The target is a DUF2267 domain-containing protein from Micromonosporaceae.

Target sequence: MTDRTAYLELIRELAKGDAEAYRQRCEQLDEKGWDELGLVVGAAFFLAAQQRQMTFPDETSIIRFVAEARGEMAGTRFDLDPKVAEKLIAATTTGDTSELDDLDPNLIIESELLLLWRLLRPLSDDEMSRFLAEVDSLAEQWAVEE

Starting minibinder: MTKEEVEKFIKGLEKSKSPSRFGAFMFFLLVIPPDMKITEEQLDRLFDVMEEYNPDSPIFGKFDEEDYEYLKKYVV

A model of the two together, with the target as the first chain:
Amino acid sequence: MTDRTAYLELIRELAKGDAEAYRQRCEQLDEKGWDELGLVVGAAFFLAAQQRQMTFPDETSIIRFVAEARGEMAGTRFDLDPKVAEKLIAATTTGDTSELDDLDPNLIIESELLLLWRLLRPLSDDEMSRFLAEVDSLAEQWAVEE
Amino acid sequence: MTKEEVEKFIKGLEKSKSPSRFGAFMFFLLVIPPDMKITEEQLDRLFDVMEEYNPDSPIFGKFDEEDYEYLKKYVV
Repeated sequence: MTDRTAYLELIRELAKGDAEAYRQRCEQLDEKGWDELGLVVGAAFFLAAQQRQMTFPDETSIIRFVAEARGEMAGTRFDLDPKVAEKLIAATTTGDTSELDDLDPNLIIESELLLLWRLLRPLSDDEMSRFLAEVDSLAEQWAVEE
Repeated sequence: MTKEEVEKFIKGLEKSKSPSRFGAFMFFLLVIPPDMKITEEQLDRLFDVMEEYNPDSPIFGKFDEEDYEYLKKYVV
């Protein structure tokens, strides 16, 4: 019965582009703790990528998706590392996370957040609420399995 | 994101010294429309806020001079 609401709302606010709500949520998490950020963001990314999974039949499709995401970030302060993004998406399709073991955990979380910002923007409010409920369920499952 | 939302965000930063404020600021840089115009007064306030308290954020690091130079592109 872990309360993950703050992390789920952070993801919602990220997808909506609501900078002040996001800022207030970060402030809440400074008091609550950031302990589950990796778990919740990882679960969200896995589900979001899986729901797009029919578009990743091979490495070429993954490379194309990452190039499109990087194109959308052109002109911003952010640069998504293409190798990290490709490895992250590949892990969601294969279930094999071994290529992620050497990566900085913060780089993983940051890359997942940038990809989520792209993946979640098209969702309606109802789709987002259902998605976040699934994220909460998966995060609980993963937390229990440790 | 509207001009009113930009001012609201700046006021939010000015009111609170939170370790994660730079992470929120980086997100602001991600979502600000490329054609948004801010005033020189707003730029100065953002700089002052980040200069006053600039800890490492739990994500995205901390404010630096490149971030400040990037913001100048939005000033009329």

All structures and effects on binding here are computed predictions, not measurements.

Problem: On the binder, F27 rests against target L14, G17, A19 and Y22, L30 against target F78 and W117, and E66 pairs with target R77. Are F27L, L30F and E66I together worth making?

Solution: Probably not; binding is predicted to fall steeply. The binder shifts: L27 loses target G17, F30 trades target W117 for L114, and I66 cannot form the salt bridge. Both shape and charge may contribute.

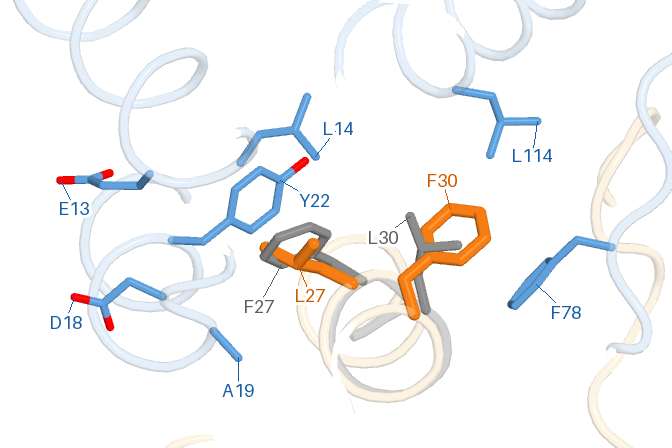
Binder edits F27L and L30F near target L14, Y22, F78 and L114, with old side chains gray, new ones orange and target residues blue. These views use one predicted model apiece and draw its polar contacts as dashes; the discussion ignores those that don't recur across predictions.

Problem: Binder K8 touches target E20, and S20 hydrogen-bonds to target C26 and D30. Binder F60 lies against target F78, E110 and L113, its backbone bonded to E110. Does the K8N, S20F, F60K mutant enhance binding?

Solution: No, predicted binding is much weaker. In a shifted pose, F20 reaches target W34 and L37, N8 only grazes the target, and K60 has no steady partner. The new packing probably cannot replace the lost hydrogen bonds and aromatic contacts.

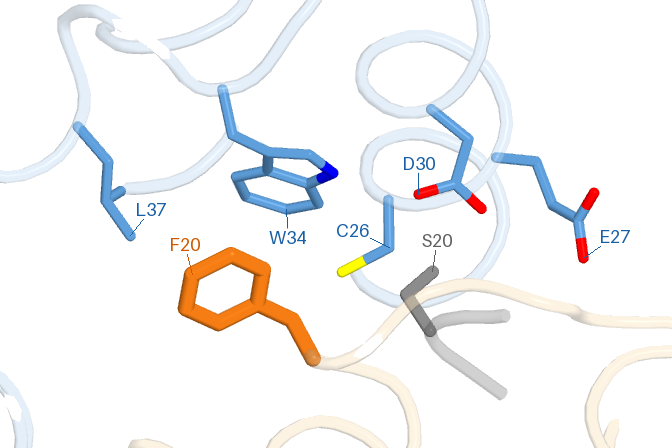
Binder edit S20F beside target C26, D30, W34 and L37.

Problem: Binder F9 meets target A19 and R23, V31 meets target G17, and F60 sits by target F78, E110 and L113. With F9L, V31S and F60Y, is binding tighter or looser?

Solution: Far looser, by prediction. The mutant cannot be placed reliably on the target, so there are no new contacts to explain the loss.

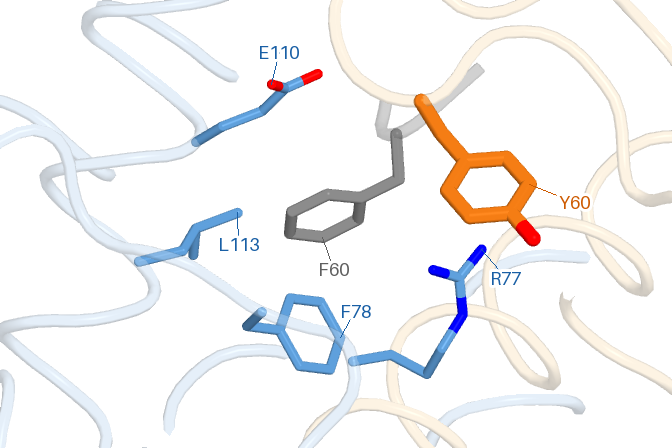
Binder edit F60Y, overlaid on the earlier pose, with target F78, E110 and L113.

Problem: Does F9L alone, at the contact with target A19 and R23, make the binder less effective?

Solution: Yes, it is expected to bind less well. Leucine reaches the same residues, but perhaps covers them less fully than the ring does. The drop is smaller than the previous mutant's, suggesting that V31S, F60Y or both add harm there.

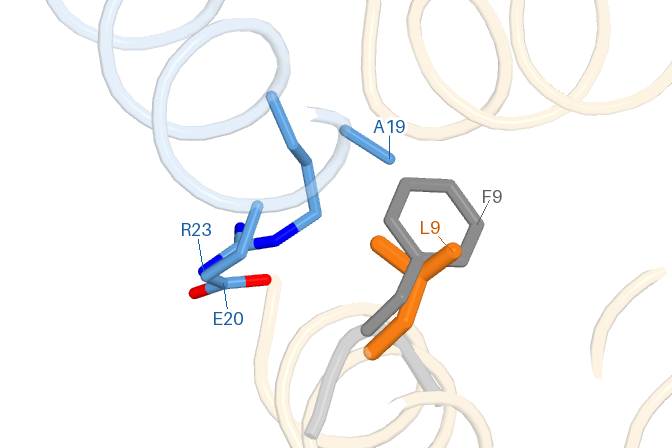
Binder edit F9L facing target A19, E20 and R23.

Problem: Binder loop residue I59 only brushes target Y22, L37, I109, E110 and L113. Is I59P worthwhile?

Solution: Probably not; a large loss of binding is predicted. P59 keeps only a glancing contact with target E110. Proline restricts the backbone and has less reach, so it may suit this loop beside binder F60 poorly.

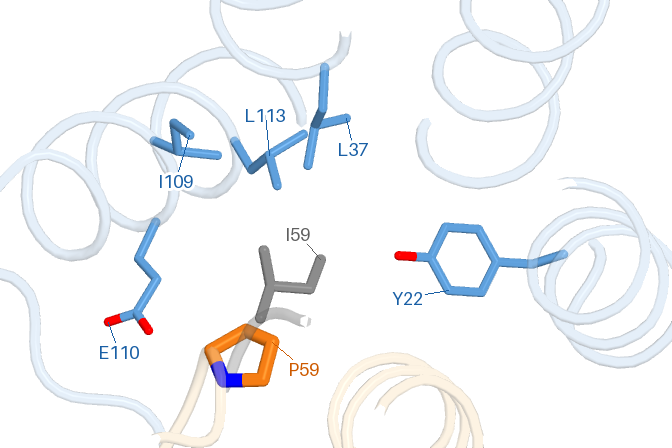
Binder edit I59P near target Y22, L37, E110 and L113.

Problem: M26, in the binder's second helix, leans on target F78. Does M26K enhance binding?

Solution: Yes, predicted binding improves, and this mutant becomes the current lead. K26 still touches target F78, plausibly through the hydrocarbon part of its side chain, and binder I59 now settles against target L113. That added packing may help, though the contacts do not show why lysine is preferred.

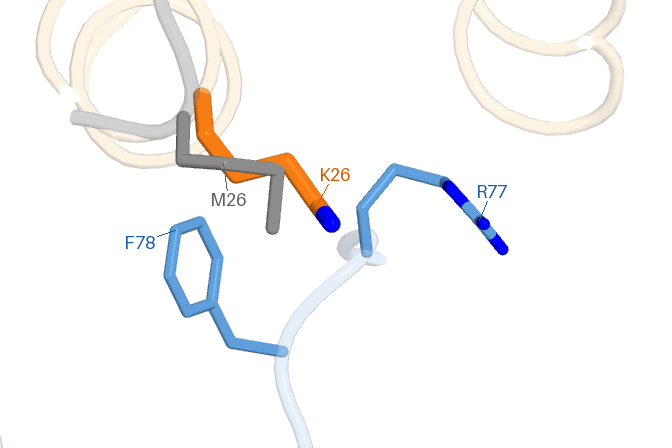
Binder edit M26K beside target R77 and F78.

Problem: Binder K26 touches target F78, F27 covers the patch around target L14 and Y22, and F60 meets target F78, E110, L113 and L114. Does the K26V, F27D, F60W mutant bind more tightly or more loosely than the current lead?

Solution: Much more loosely, in the prediction. V26 keeps its contact, but D27 retains only target Y22, and W60 loses target L114 and the backbone bond to E110. A carboxylate on a largely nonpolar patch is one likely cost.

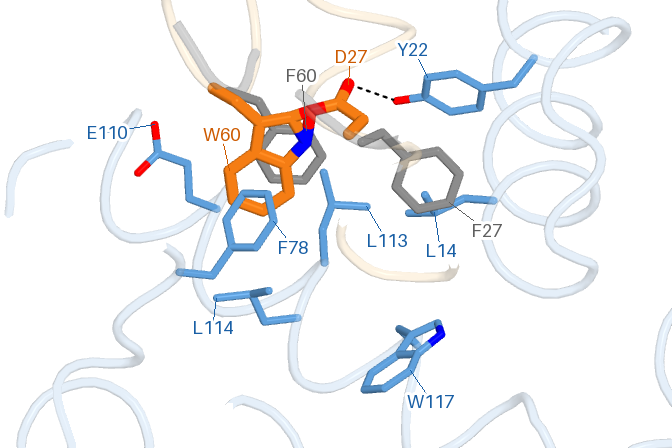
Binder edits F60W and F27D among target L14, Y22, F78 and E110.

Problem: Binder F9 lies along target A19, E20 and R23, I59 touches target W34 and L113, and F60 nestles by target F78 and E110. Do F9R, I59Y and F60W make the binder less effective?

Solution: Yes, far less by prediction, and no dependable pose emerges. Enlarged loop residues might crowd each other, and R9 might repel target R23, but neither idea can be checked against contacts.

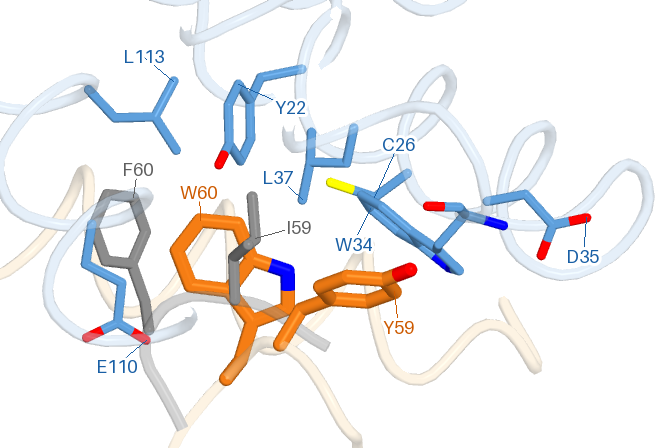
Binder edits I59Y and F60W, overlaid on the earlier pose, near target Y22, W34, E110 and L113.

Problem: Binder K15 and P34 have no steady target partners, while Y70 rests on target T76 and R77 and hydrogen-bonds to the G75 backbone. Are K15N, P34K and Y70F worth making?

Solution: Probably, yes. A gain in binding is predicted, and all three enter the current lead. F70 lies against target G75, T76 and R77, K34 skims target A74, and N15 stays free. The tyrosine hydroxyl seems dispensable, but no single edit can claim the gain.

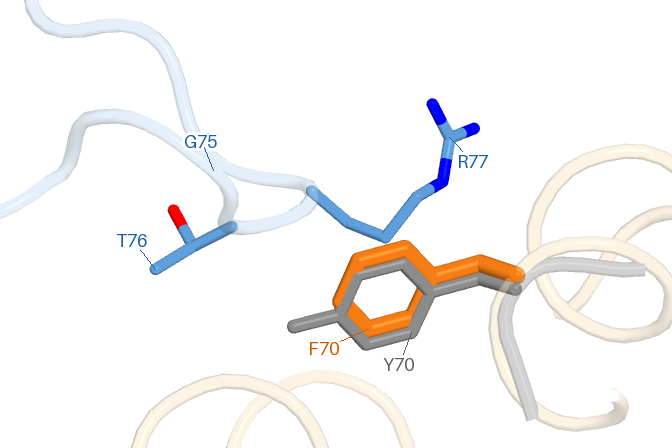
Binder edit Y70F against target G75, T76 and R77.

Problem: V49, in the binder's third helix, makes no lasting contact with the target. Does V49A enhance binding?

Solution: No, computed binding drops sharply. A49 has no target partner either, yet the pose moves, and binder P19 and the S20 backbone lose hold of target D30. Valine may support the fold that positions the interface.

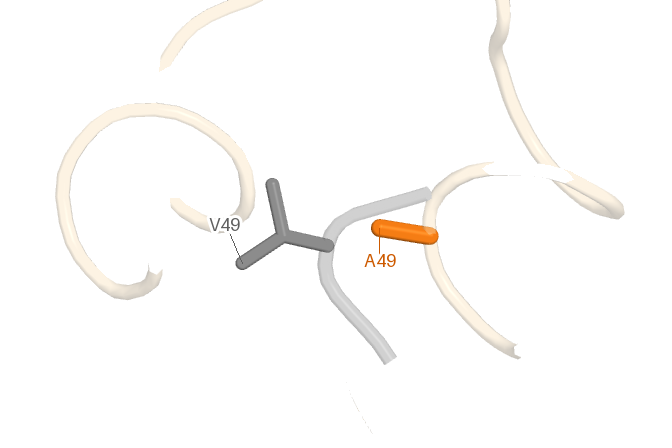
Binder edit V49A, with no target residue close enough to draw.

Problem: Binder G12 grazes target E20 and R23, L30 contacts target T76, F78 and W117, and F60 adjoins target F78 and E110. Do G12I, L30I and F60Y tighten or loosen binding?

Solution: They are predicted to loosen it greatly. No trustworthy placement is found, so the cause stays open; one possibility is that isoleucine lacks room where glycine sat.

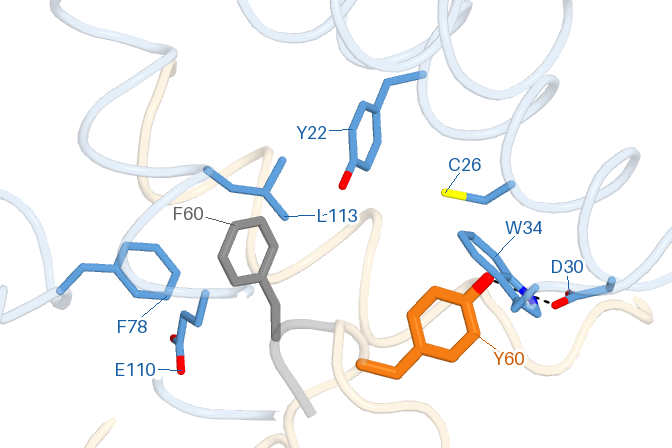
Binder edit F60Y with target Y22, W34, F78 and E110.

Problem: F28, in the binder's second helix, touches target A19. Does F28L make the binder less effective?

Solution: Yes, modelled binding is much poorer. L28 still meets target A19, but its neighbor F27 loses target G17 and A19, and binder S20 loses its bond to target C26. The ring may brace this helix in place.

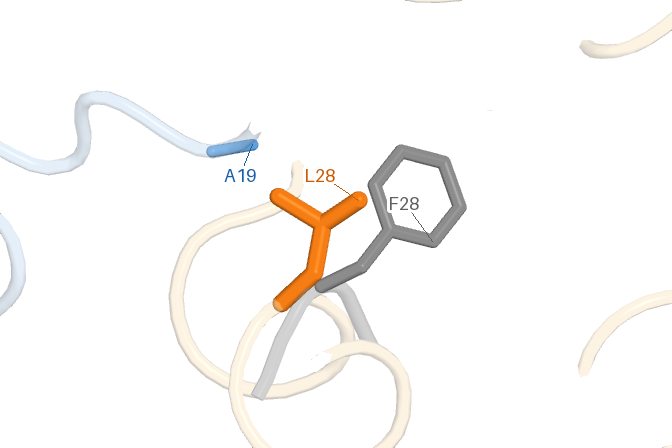
Binder edit F28L next to target A19.

Problem: Binder E40 and F47, in the third helix, and K62, in a loop, all lack steady target contacts. Are E40Q, F47I and K62N worth a try?

Solution: Probably, yes; binding is predicted to rise, and the current lead takes all three. The new residues do not engage the target either. Binder F70 loses target G75, while K26 no longer sits close to target R77. Less repulsion between those positive charges could help, but the contacts offer no firm explanation.

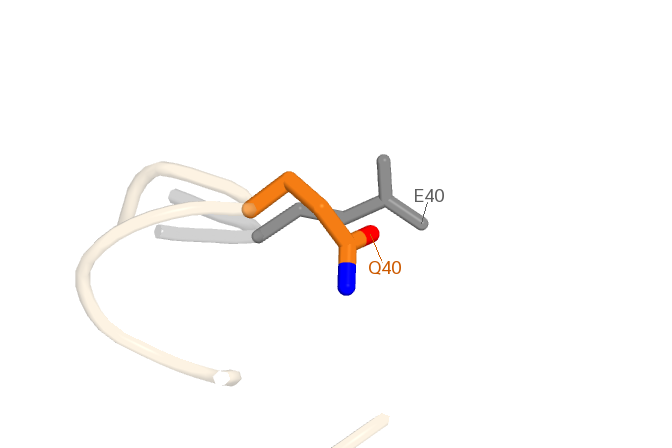
Binder edit E40Q, with no target residue near enough to show.

Problem: Binder F28 touches target A19, L30 lies on target T76, F78 and W117, and F60 on target F78, E110, L113 and L114. Does the F28V, L30Q, F60W mutant enhance binding?

Solution: No, it is expected to reduce binding severely. Q30 hydrogen-bonds to target T76 but leaves W117, and W60 leaves target L114. Although V28 keeps its contact, binder F27 loses target G17 and A19, as with F28L, again suggesting a supporting role for F28.

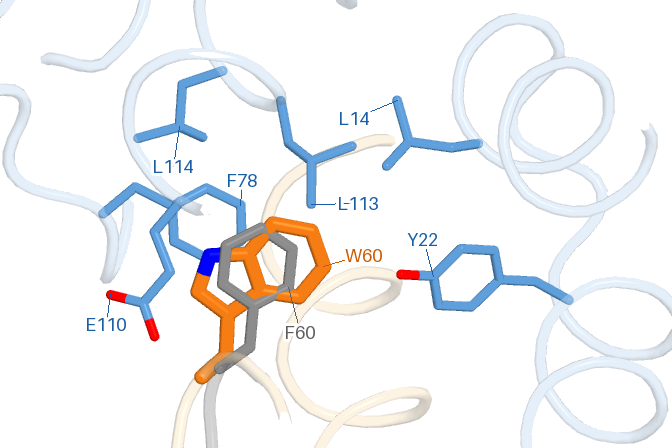
Binder edit F60W among target F78, E110, L113 and L114.

Problem: Binder K26 meets target F78, F27 spans target L14, G17, A19 and Y22, and I59 touches target W34. Would K26M, F27I and I59H give tighter or looser binding than the current lead?

Solution: Far looser, the prediction says. M26 keeps target F78, and H59 adds packing and a hydrogen bond to target Y22, but I27 holds only Y22. The loop's new contacts apparently cannot offset losing the ring and reversing an earlier favorable edit, though H59 could carry its own cost.

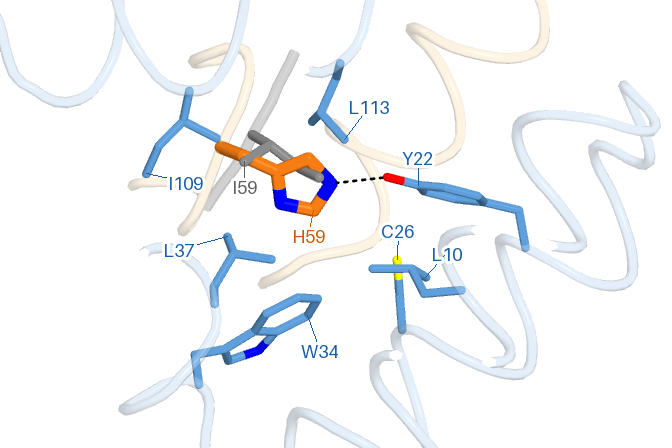
Binder edit I59H near target Y22, W34, L37 and L113.

Problem: A24, in the binder's second helix, tucks against target Y22 and R23. Does A24E make the binder less effective?

Solution: Yes, predicted binding falls a long way. E24 touches target R23 and C26 but lands near the acidic E27 and D30, and binder S20 loses its bond to target C26. Repulsion and extra bulk probably outweigh any attraction to the arginine.

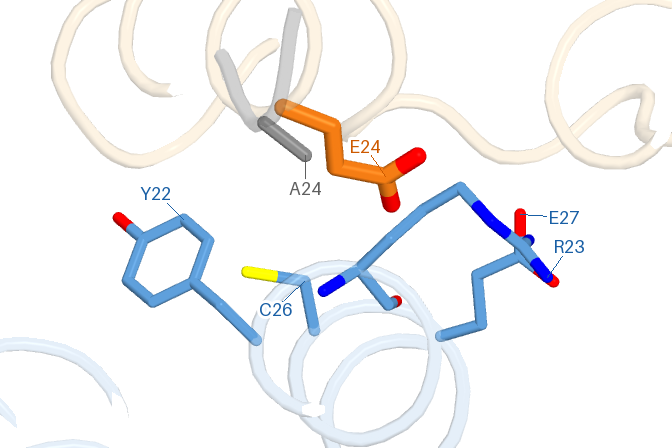
Binder edit A24E facing target Y22, R23, C26 and E27.

Problem: Binder D64 and D67 form salt bridges with target R77, and F70 rests on target T76 and R77. Are D64E, D67T and F70P worth making?

Solution: Probably not; binding is predicted to fall. P70 still touches target R77, but T67 merely brushes it, E64 lets go, and binder E66 loses its salt bridge too. Lost charge pairing is a likely cause, and proline may also disturb the fourth helix.

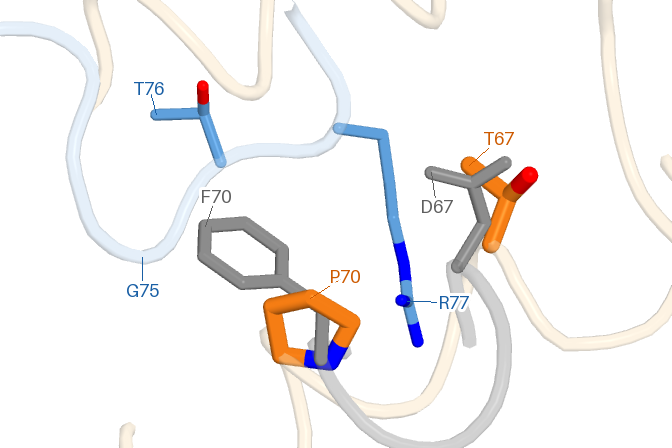
Binder edits F70P and D67T beside target G75, T76 and R77.

Problem: Binder F9 contacts target A19, E20 and R23, P58 leans on target W34, and F60 sits among target F78, E110, L113 and L114. Does the F9V, P58W, F60N mutant enhance binding?

Solution: No, it is computed to bind far more weakly. V9 no longer reaches target R23, and neither W58 nor N60 finds a steady partner. The loop's lost grip plausibly explains part of the decline.

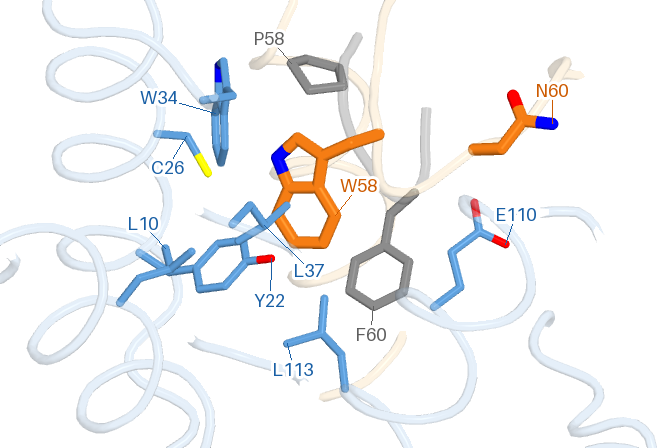
Binder edits F60N and P58W near target W34, L37, E110 and L113.

The best design carries K15N, M26K, P34K, E40Q, F47I, K62N and Y70F. It is predicted to bind far better than the start, with a confidently modelled interface.

Final sequence: MTKEEVEKFIKGLENSKSPSRFGAFKFFLLVIPKDMKITQEQLDRLIDVMEEYNPDSPIFGNFDEEDYEFLKKYVV

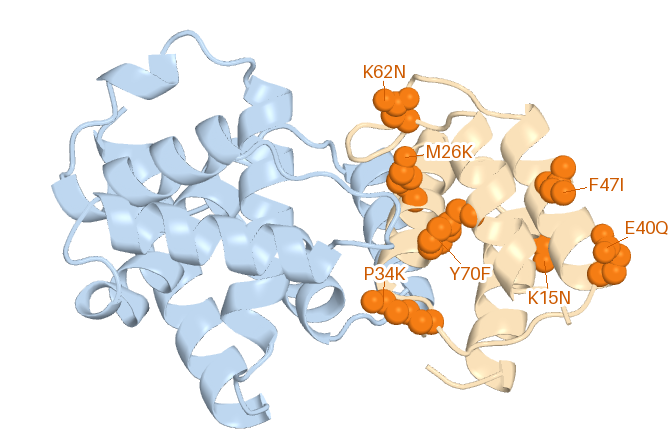
The whole final complex, with the target pale blue, the binder pale orange and side chains that differ from the start as orange spheres.

The predictions favor a nonpolar center: binder F27 over target L14, G17, A19 and Y22, binder L30 against target F78 and W117, and binder F60 among target F78, E110, L113 and L114. Every mutant replacing these fares much worse, although each carries other edits too. Single edits give firmer evidence, favoring phenylalanine over leucine at binder positions 9 and 28, lysine over methionine at 26, alanine over glutamate at 24, and isoleucine over proline at 59.

Around that center, the favored designs keep a small hydrogen-bonding residue, S20, by target C26 and D30. They also offer target R77 the acidic D64, E66 and D67, along with an aromatic ring at binder position 70.

The predictions argue against putting an acid near target E27 and D30, shrinking the interface phenylalanines, or trimming binder V49. Positions with no steady target contact deserve attention too, since edits there can move predicted binding in either direction.